# Antibody design against a Methylobacterium DUF1508 protein

The target is a DUF1508 domain-containing protein from Methylobacterium.

Target sequence: MSDNETYPYTLEIIPPKAEGGSYQWAIRKHGKMAQRSDRNHHSEAKARENGMAQIEKLLAGVGDR

Starting antibody Fv, numbered sequentially along each chain: VH: QLQLQESGPGLVKPSETLTLTCTVSGGSVIRRFTLWVWIRQPPGKGLEWIGHIFGRGITQYNPSLKSRVTVSVDTSKNQFSLKLNSVAATDTALYYCARMPLIGVNRDMDIWGQGTLVTVSS VL: QSALTQPASVSGSPGQSITISCTGTSSDFGDDGYVSWYQQHPGKAPELMIYKDSTRPSGVSDRFSGSKSGNTASLTISGLQAEDEADYYCSSHADKPHWVFGGGTKLTVL

The two are predicted to dock like this:
């Protein structure tokens, strides 16, 4: 899903520094850091799905703490 | 092609509960990145957002109606519903259901039902 | 909940251009607020005419154009035709999750 489709939010996947490590995600709003994942993910795909689910909630007006 | 159709009673007595149902065809009511919306329009007046539902039960409501309104989804019937408690004459309106996509460039209510008139009268 | 401010009515003659204004607060339009415009003929559901401030959906005449500057959005209808006689509503969805509509403008084609 492209960055245009989720404006103003963008999703960045943060790969592990070491092989076998965990993935995280970061969500930016208008390019500024807004949220980071609260847990580690085993794969890029899992991190992306979790991060996209959070973007969905933010776009629906439900993801704020 | 996605279509929405409101159904429910045309006449409701004061103090009773109004229940309306919107049937979704040509798509799923649990579609991701989608809000299902209820809007009303009193005769001769403007549009008023009532509330919307996301997913299987995540809702947002107009603060002026929040104490009386419930919106829900029935996935087995591919429907979402409006329940408005303790109705009064001021709840007489055309009631519309609508779809709002949450992604892409087209993030507004782009599909509306045809509307159903509800009259609150003794 | 605040409402967006629109003139109650505007009028024009066939062939003329008219503009309908829609004014909100900075919170209504902020960095994220897109304005949409709906046309509603009597007895019909509203129809989306403009979204994302200035974009026309497929099938909407290029006589309809939208713009936004500061806290004011505008819908311009050029080459007025009798069928343009309708009510027009603006709406905004800012950072907050709920909708704000304008009070509506009745366009009369003289």
């Amino acid at each position: 899903m492209s960055d245009n489709e989720t404006y103003p939010y963008t999703l960045e996947i943060i790969p592990p520094k070491a092989e076998g490590g965990s993935y995280q995600w970061a969500i930016r709003k208008h390019g500024k850091m807004a949220q980071r994942s609260d847990r580690n993910h085993h794969s890029e795909a899992k991190a992306r799905e979790n991060g996209m689910a959070q973007i969905e909630k933010l776009l629906a007006g439900v993801g704020d703490r | 092609q996605l279509q929405l159709q409101e159904s429910g009673p045309g006449l409701v007595k004061p103090s009773e509960t109004l229940t309306l149902t919107c049937t979704v065809s040509g798509g799923s009511v649990i579609r991701r990145f989608t809000l299902w919306v209820w809007i009303r329009q009193p005769p001769g007046k403007g549009l008023e957002w009532i509330g919307h539902i996301f997913g299987r039960g995540i809702t947002q409501y107009n603060p002026s109606l929040k104490s009386r309104v419930t919106v829900s989804v029935d996935t087995s019937k591919n429907q979402f519903s409006l329940k408005l408690n303790s109705v009064a004459a001021t709840d007489t309106a055309l009631y519309y259901c609508a779809r709002m996509p949450l992604i892409g460039v087209n993030r507004d209510m782009d599909i509306w039902g045809q509307g159903t008139l509800v009259t609150v009268s003794s | 909940q605040s409402a967006l401010t629109q003139p109650a009515s505007v009028s024009g003659s066939p062939g003329q251009s008219i503009t309908i204004s829609c004014t909100g607060t900075s919170s209504d339009f902020g960095d994220d607020g897109y304005v949409s415009w709906y046309q509603q003929h009597p007895g019909k559901a509203p129809e989306l005419m403009i979204y994302k401030d200035s974009t026309r959906p497929s099938g909407v005449s290029d006589r309809f154009s939208g713009s936004k500057s500061g806290n004011t959005a505008s819908l311009t209808i050029s080459g007025l035709q009798a069928e343009d006689e309708a009510d027009y509503y603006c709406s905004s969805h800012a950072d907050k999750p709920h909708w704000v509509f304008g009070g509506g403008t009745k366009l009369t084609v003289l």

All structures and binding effects described here are computed, not measured.

## The heavy loops, the helix and the N-terminus

Candidate 1 is heavy F33→W + I103→Q + G104→L. Heavy F33 rests on target E56 and L59, heavy I103 touches target M1 and E5, and heavy G104 shares a backbone hydrogen bond with E5. Predicted affinity decreases. Tryptophan reaches more of the target, but glutamine leaves E5 and leucine loses the backbone bond, which may outweigh that gain.

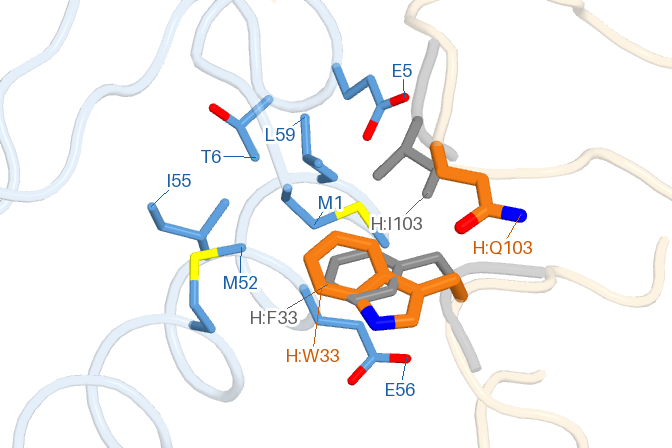
Heavy F33→W + I103→Q near target M1, E5 and E56, with old side chains gray, new ones orange and target residues blue. Throughout, dashed lines are the polar contacts of just the one model drawn; some don't hold up in repeat predictions, and the text doesn't count them.

Candidate 2 makes heavy F54→L + I103→V. The phenylalanine lies against target E56, K57 and A60, and the isoleucine against M1 and E5. The pair is expected to help and becomes the current lead. Leucine keeps E56 and A60, and valine keeps both partners. Heavy F33 gains target M52 and I55, and heavy H52 bonds to the A60 backbone, so smaller hydrophobic side chains may let their neighbors settle closer.

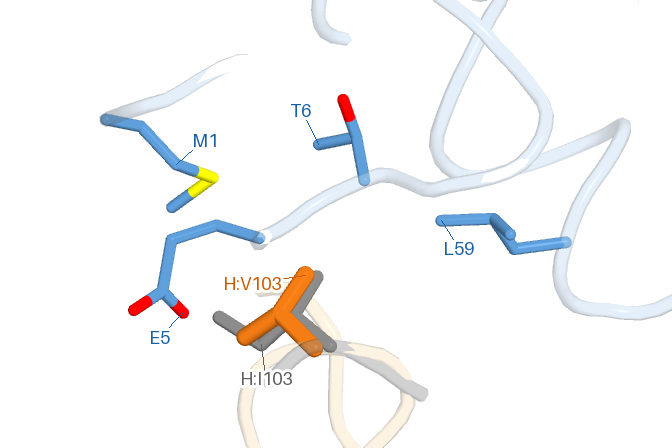
Heavy I103→V beside target M1, E5 and L59.

Candidate 3 carries heavy F33→Y + V103→A. The ring contacts target M1, M52, I55, E56 and L59, while the valine meets M1 and E5. This is computed to be unfavorable. Tyrosine adds hydrogen bonds to the target backbone but loses I55, and alanine loses E5. The new bonds apparently do not repay the lost packing.

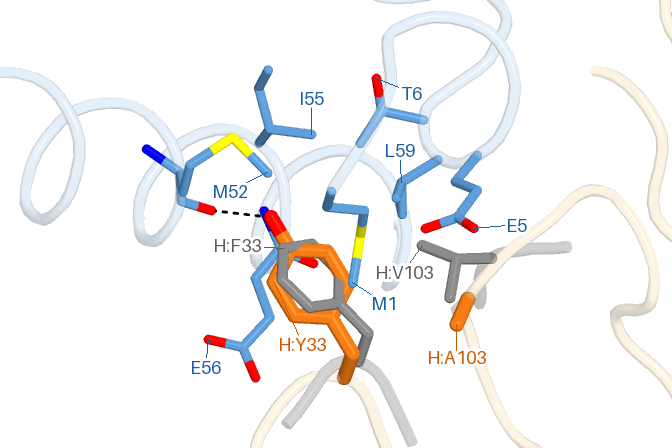
Heavy F33→Y + V103→A with target M1, E5, M52 and I55.

Candidate 4 is heavy L54→H + L102→M. Both leucines touch target A60, the first also E56 and the second L59. By the model, it is less likely to bind. Those contacts persist and histidine bonds to E56, but despite gains elsewhere, heavy F33 loses target I55, heavy H52 its A60 bond and heavy V103 its M1 contact. The loops may have shifted into a poorer fit.

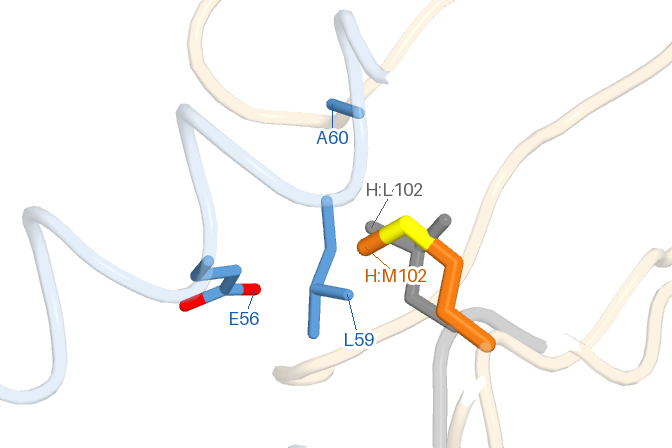
Heavy L102→M near target E56, L59 and A60.

Candidate 5 pairs heavy F33→Y + G104→E. The phenylalanine lies along the target helix from M52 to L59, and the glycine only grazes target E5. Predicted affinity decreases sharply, and no reliable complex emerges to explain why. Repulsion between the new glutamate and E5 is one possibility.

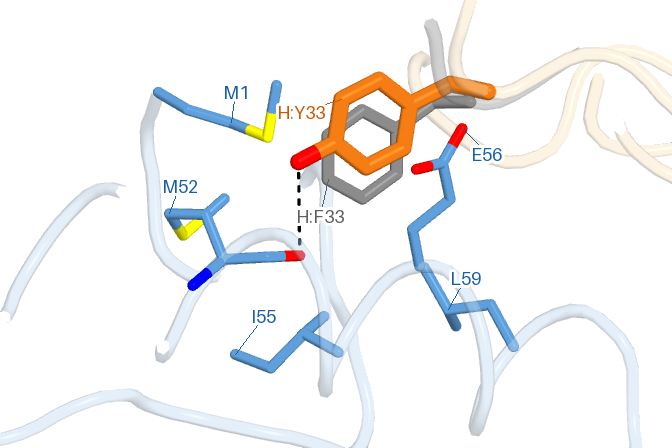
Heavy F33→Y with target M52, I55, E56 and L59.

## The charged edges and the light chain

Candidate 6 combines heavy R32→Y + light D31→I. The arginine forms a salt bridge with target E56, while the aspartate has no lasting partner. The replacements are expected to hurt. Tyrosine only brushes target E49 and E56, and isoleucine finds no steady contact, making the lost charge pair the likeliest cause.

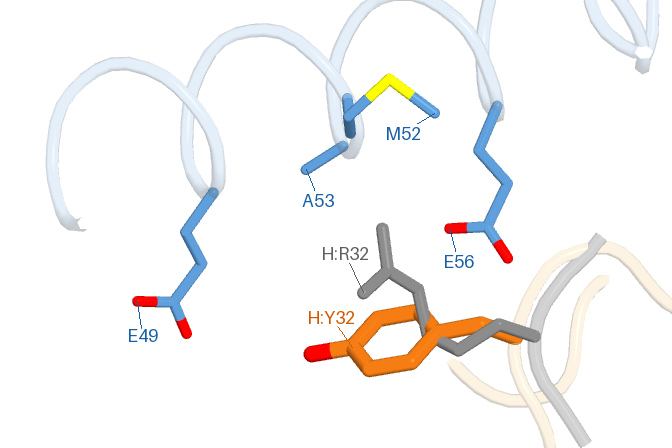
Heavy R32→Y near target E49 and E56.

Candidate 7 makes heavy R56→N + heavy G104→Q + light D32→Y. The arginine pairs with target E56, the glycine skims E5, and the aspartate pairs with K29. Predicted affinity increases, and all three enter the current lead. Both salt bridges go, but tyrosine rests on target Y7, glutamine packs against E5 with a backbone bond, and heavy R32 adds packing on E56. These contacts plausibly outweigh charge pairs that water can weaken.

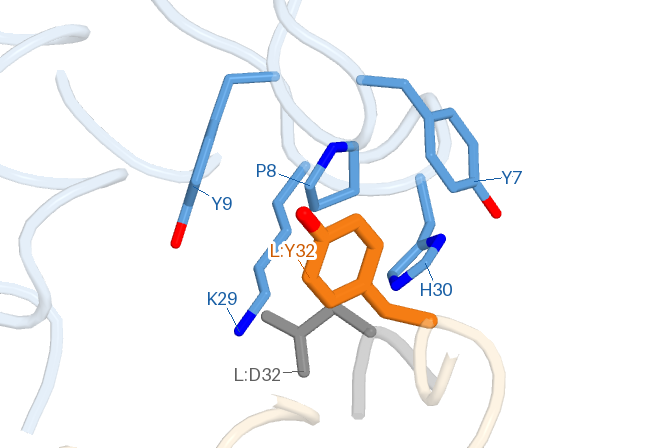
Light D32→Y among target Y7, K29 and H30.

Candidate 8 is heavy R32→I + F33→M. The arginine now bridges target E49 and E56, and the ring covers M52, I55, E56 and L59. The result is computed to be strongly unfavorable. No trustworthy pose is available, though removing both the charge and the ring probably undermines contact with this helix.

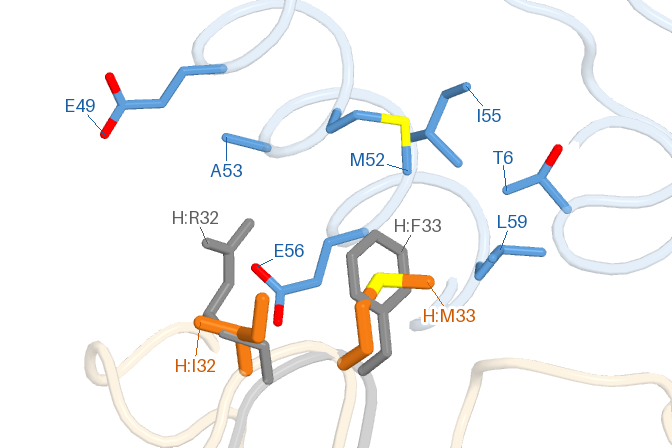
Heavy R32→I + F33→M with target E49, M52, E56 and L59.

Candidate 9 carries heavy Q104→G + light D95→E. The glutamine touches and bonds to target E5, while the aspartate scarcely reaches K29. Predicted affinity is essentially unchanged, so the current lead stays. Glutamate forms a salt bridge with K29 and a hydrogen bond to target H30, while glycine largely lets go of E5. Gain and loss may cancel.

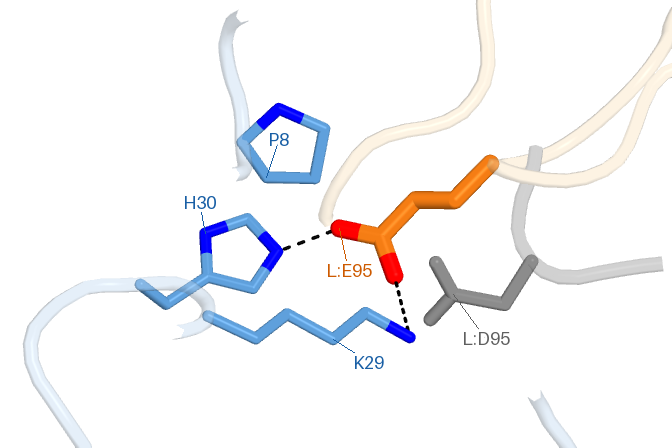
Light D95→E beside target K29 and H30.

Candidate 10 joins heavy L54→M + light Y32→R. The leucine sits on target E56 and A60, and the tyrosine on Y7. The model finds it less likely to bind. Methionine keeps the same partners, arginine bonds to Y7 and touches target H30, and heavy V103 loses target E5. These contacts do not clearly explain the decline.

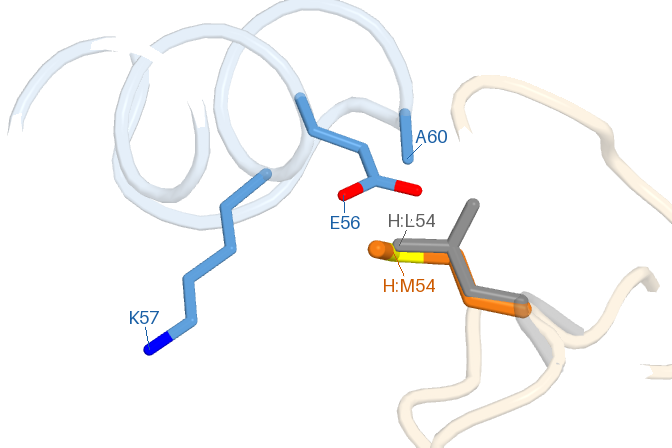
Heavy L54→M against target E56, K57 and A60.

Candidate 11 makes heavy F33→W + heavy H52→A + light Y32→L. The old residues respectively cover the target helix, bond to its A60 backbone and touch target Y7. The combination is expected to hurt. Tryptophan adds target M1, alanine loses the bond, and leucine moves to target P8. Heavy R32 also loses its E49 bridge, so missing polar contacts may be responsible.

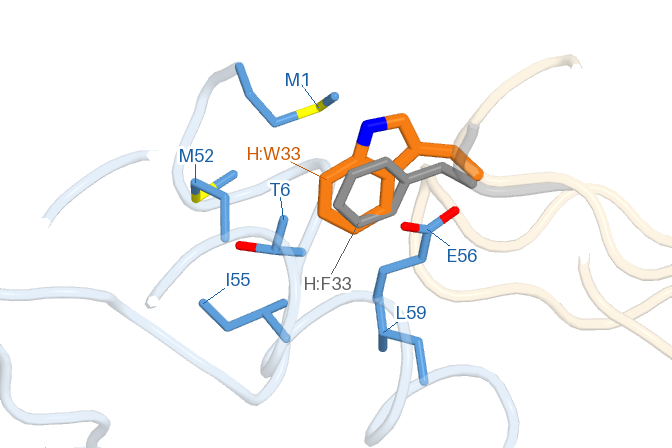
Heavy F33→W among target M1, M52, I55 and L59.

## Around heavy CDR3 and CDR1

Candidate 12 is heavy V103→L + Q104→G. The valine contacts target M1 and E5, and the glutamine packs against E5 and bonds to its backbone. This is computed to be favorable and becomes the current lead. Leucine touches only M1, and glycine retains the backbone bond. The contacts offer no clear explanation, though leucine may fit M1 better.

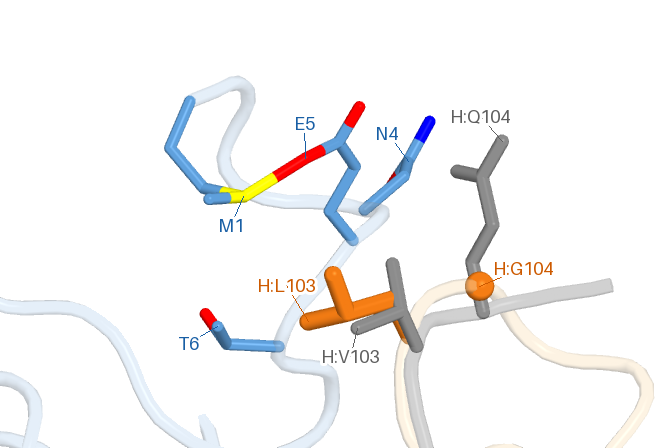
Heavy V103→L + Q104→G beside target M1 and E5.

Candidate 13 combines heavy R32→Y + L35→V + R107→H. Heavy R32 bridges target E49 and E56, heavy L35 touches target A60, and heavy R107 bonds to the target backbone at E5 and Y7. Predicted affinity decreases greatly. Valine keeps A60, but tyrosine and histidine make only glancing contacts, suggesting that neither supplies arginine's reach and charge.

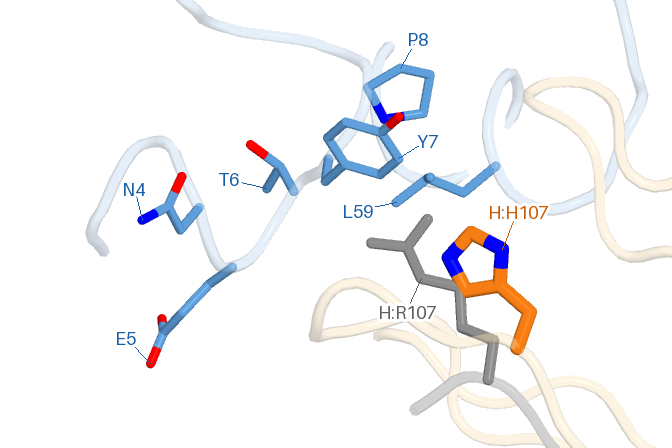
Heavy R107→H near target E5, Y7 and L59.

Candidate 14 carries heavy R32→S + light Y32→D + light D95→E. The arginine holds target E49 and E56, the tyrosine now leans on target H30, and the aspartate engages K29 and H30. Binding is less likely, by the model. The new aspartate bonds to target Y7 and H30, and glutamate keeps the polar links to K29 and H30. Serine forfeits the arginine's bridges, probably the main cost.

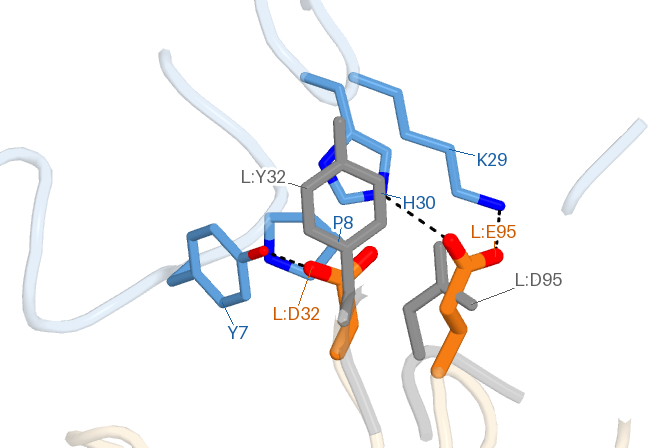
Light Y32→D + D95→E with target Y7, K29 and H30.

Candidate 15 makes heavy F33→L + T34→N. The ring spans target M52, I55, E56 and L59, while the threonine hardly meets E56. These replacements are expected to hurt badly. Leucine retains only E56, including the backbone bond, and asparagine has no stable partner. Lost hydrophobic coverage is the likely reason.

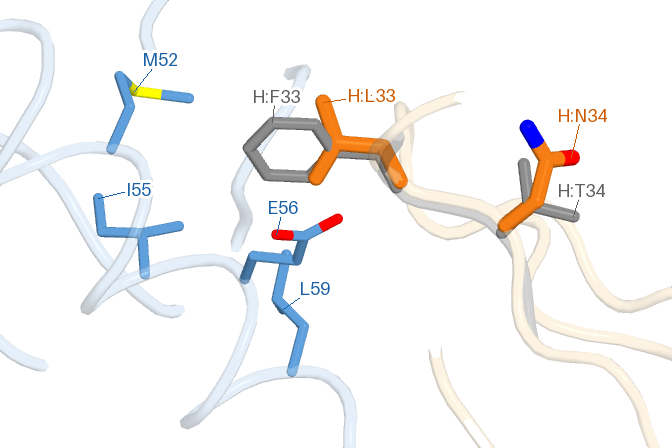
Heavy F33→L + T34→N along target M52, I55, E56 and L59.

Candidate 16 pairs heavy R32→G + L103→D. The arginine bridges target E49 and E56, and the leucine lies on M1. The pair is computed to be highly unfavorable. Glycine loses the bridges, and aspartate sets a charge against nonpolar M1. Both probably contribute.

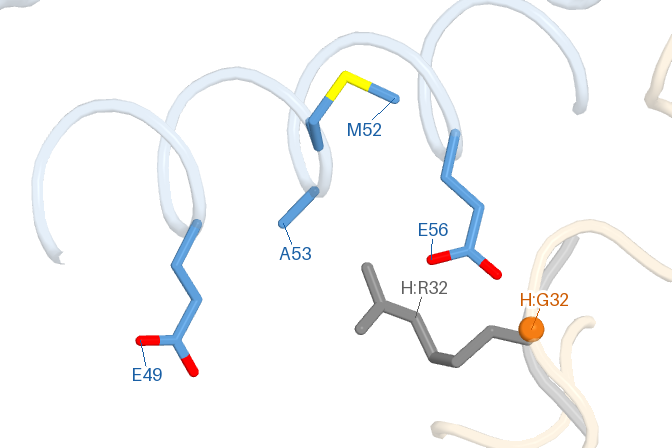
Heavy R32→G near target E49 and E56.

## The whole interface

Candidate 12 is the best overall, with predicted affinity far above the start and a confidently modelled interface. It carries heavy F54→L + R56→N + I103→L and light D32→Y.

Final sequence: VH: QLQLQESGPGLVKPSETLTLTCTVSGGSVIRRFTLWVWIRQPPGKGLEWIGHILGNGITQYNPSLKSRVTVSVDTSKNQFSLKLNSVAATDTALYYCARMPLLGVNRDMDIWGQGTLVTVSS VL: QSALTQPASVSGSPGQSITISCTGTSSDFGDYGYVSWYQQHPGKAPELMIYKDSTRPSGVSDRFSGSKSGNTASLTISGLQAEDEADYYCSSHADKPHWVFGGGTKLTVL

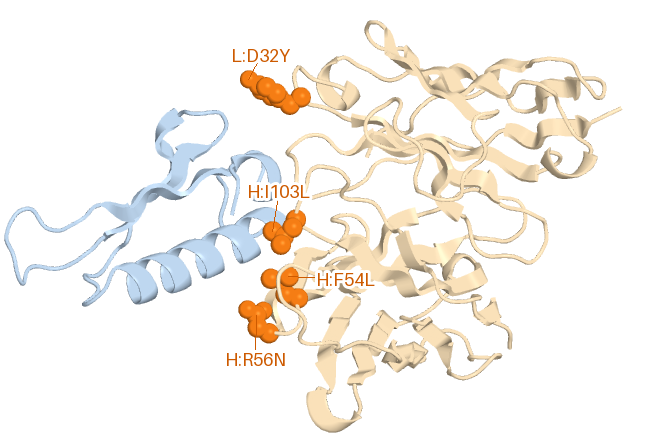
The final complex, with the target pale blue, the binder pale orange and side chains that differ from the start as orange spheres.

Every candidate changes several residues, so preferences at single positions are inferences. Along the target helix, the predictions favor arginine at heavy 32 for E49 and E56, and phenylalanine at heavy 33 for M52, I55 and L59. Near target A60, they favor leucine at heavy 54 and a hydrogen-bonding histidine at heavy 52.

At the target's N-terminus, they favor a branched hydrophobic residue at heavy 103, glycine or glutamine at heavy 104 with its backbone bond to E5, and arginine at heavy 107 for the E5 and Y7 backbone. Around target Y7, K29 and H30, they favor tyrosine at light 32 and accept either acidic residue at light 95.

The predictions argue against removing the charge at heavy 32, exchanging the ring at heavy 33, or placing acids at heavy 103 or 104. Extra contacts alone are a poor guide, since several candidates gain hydrogen bonds or packing and still lose predicted affinity.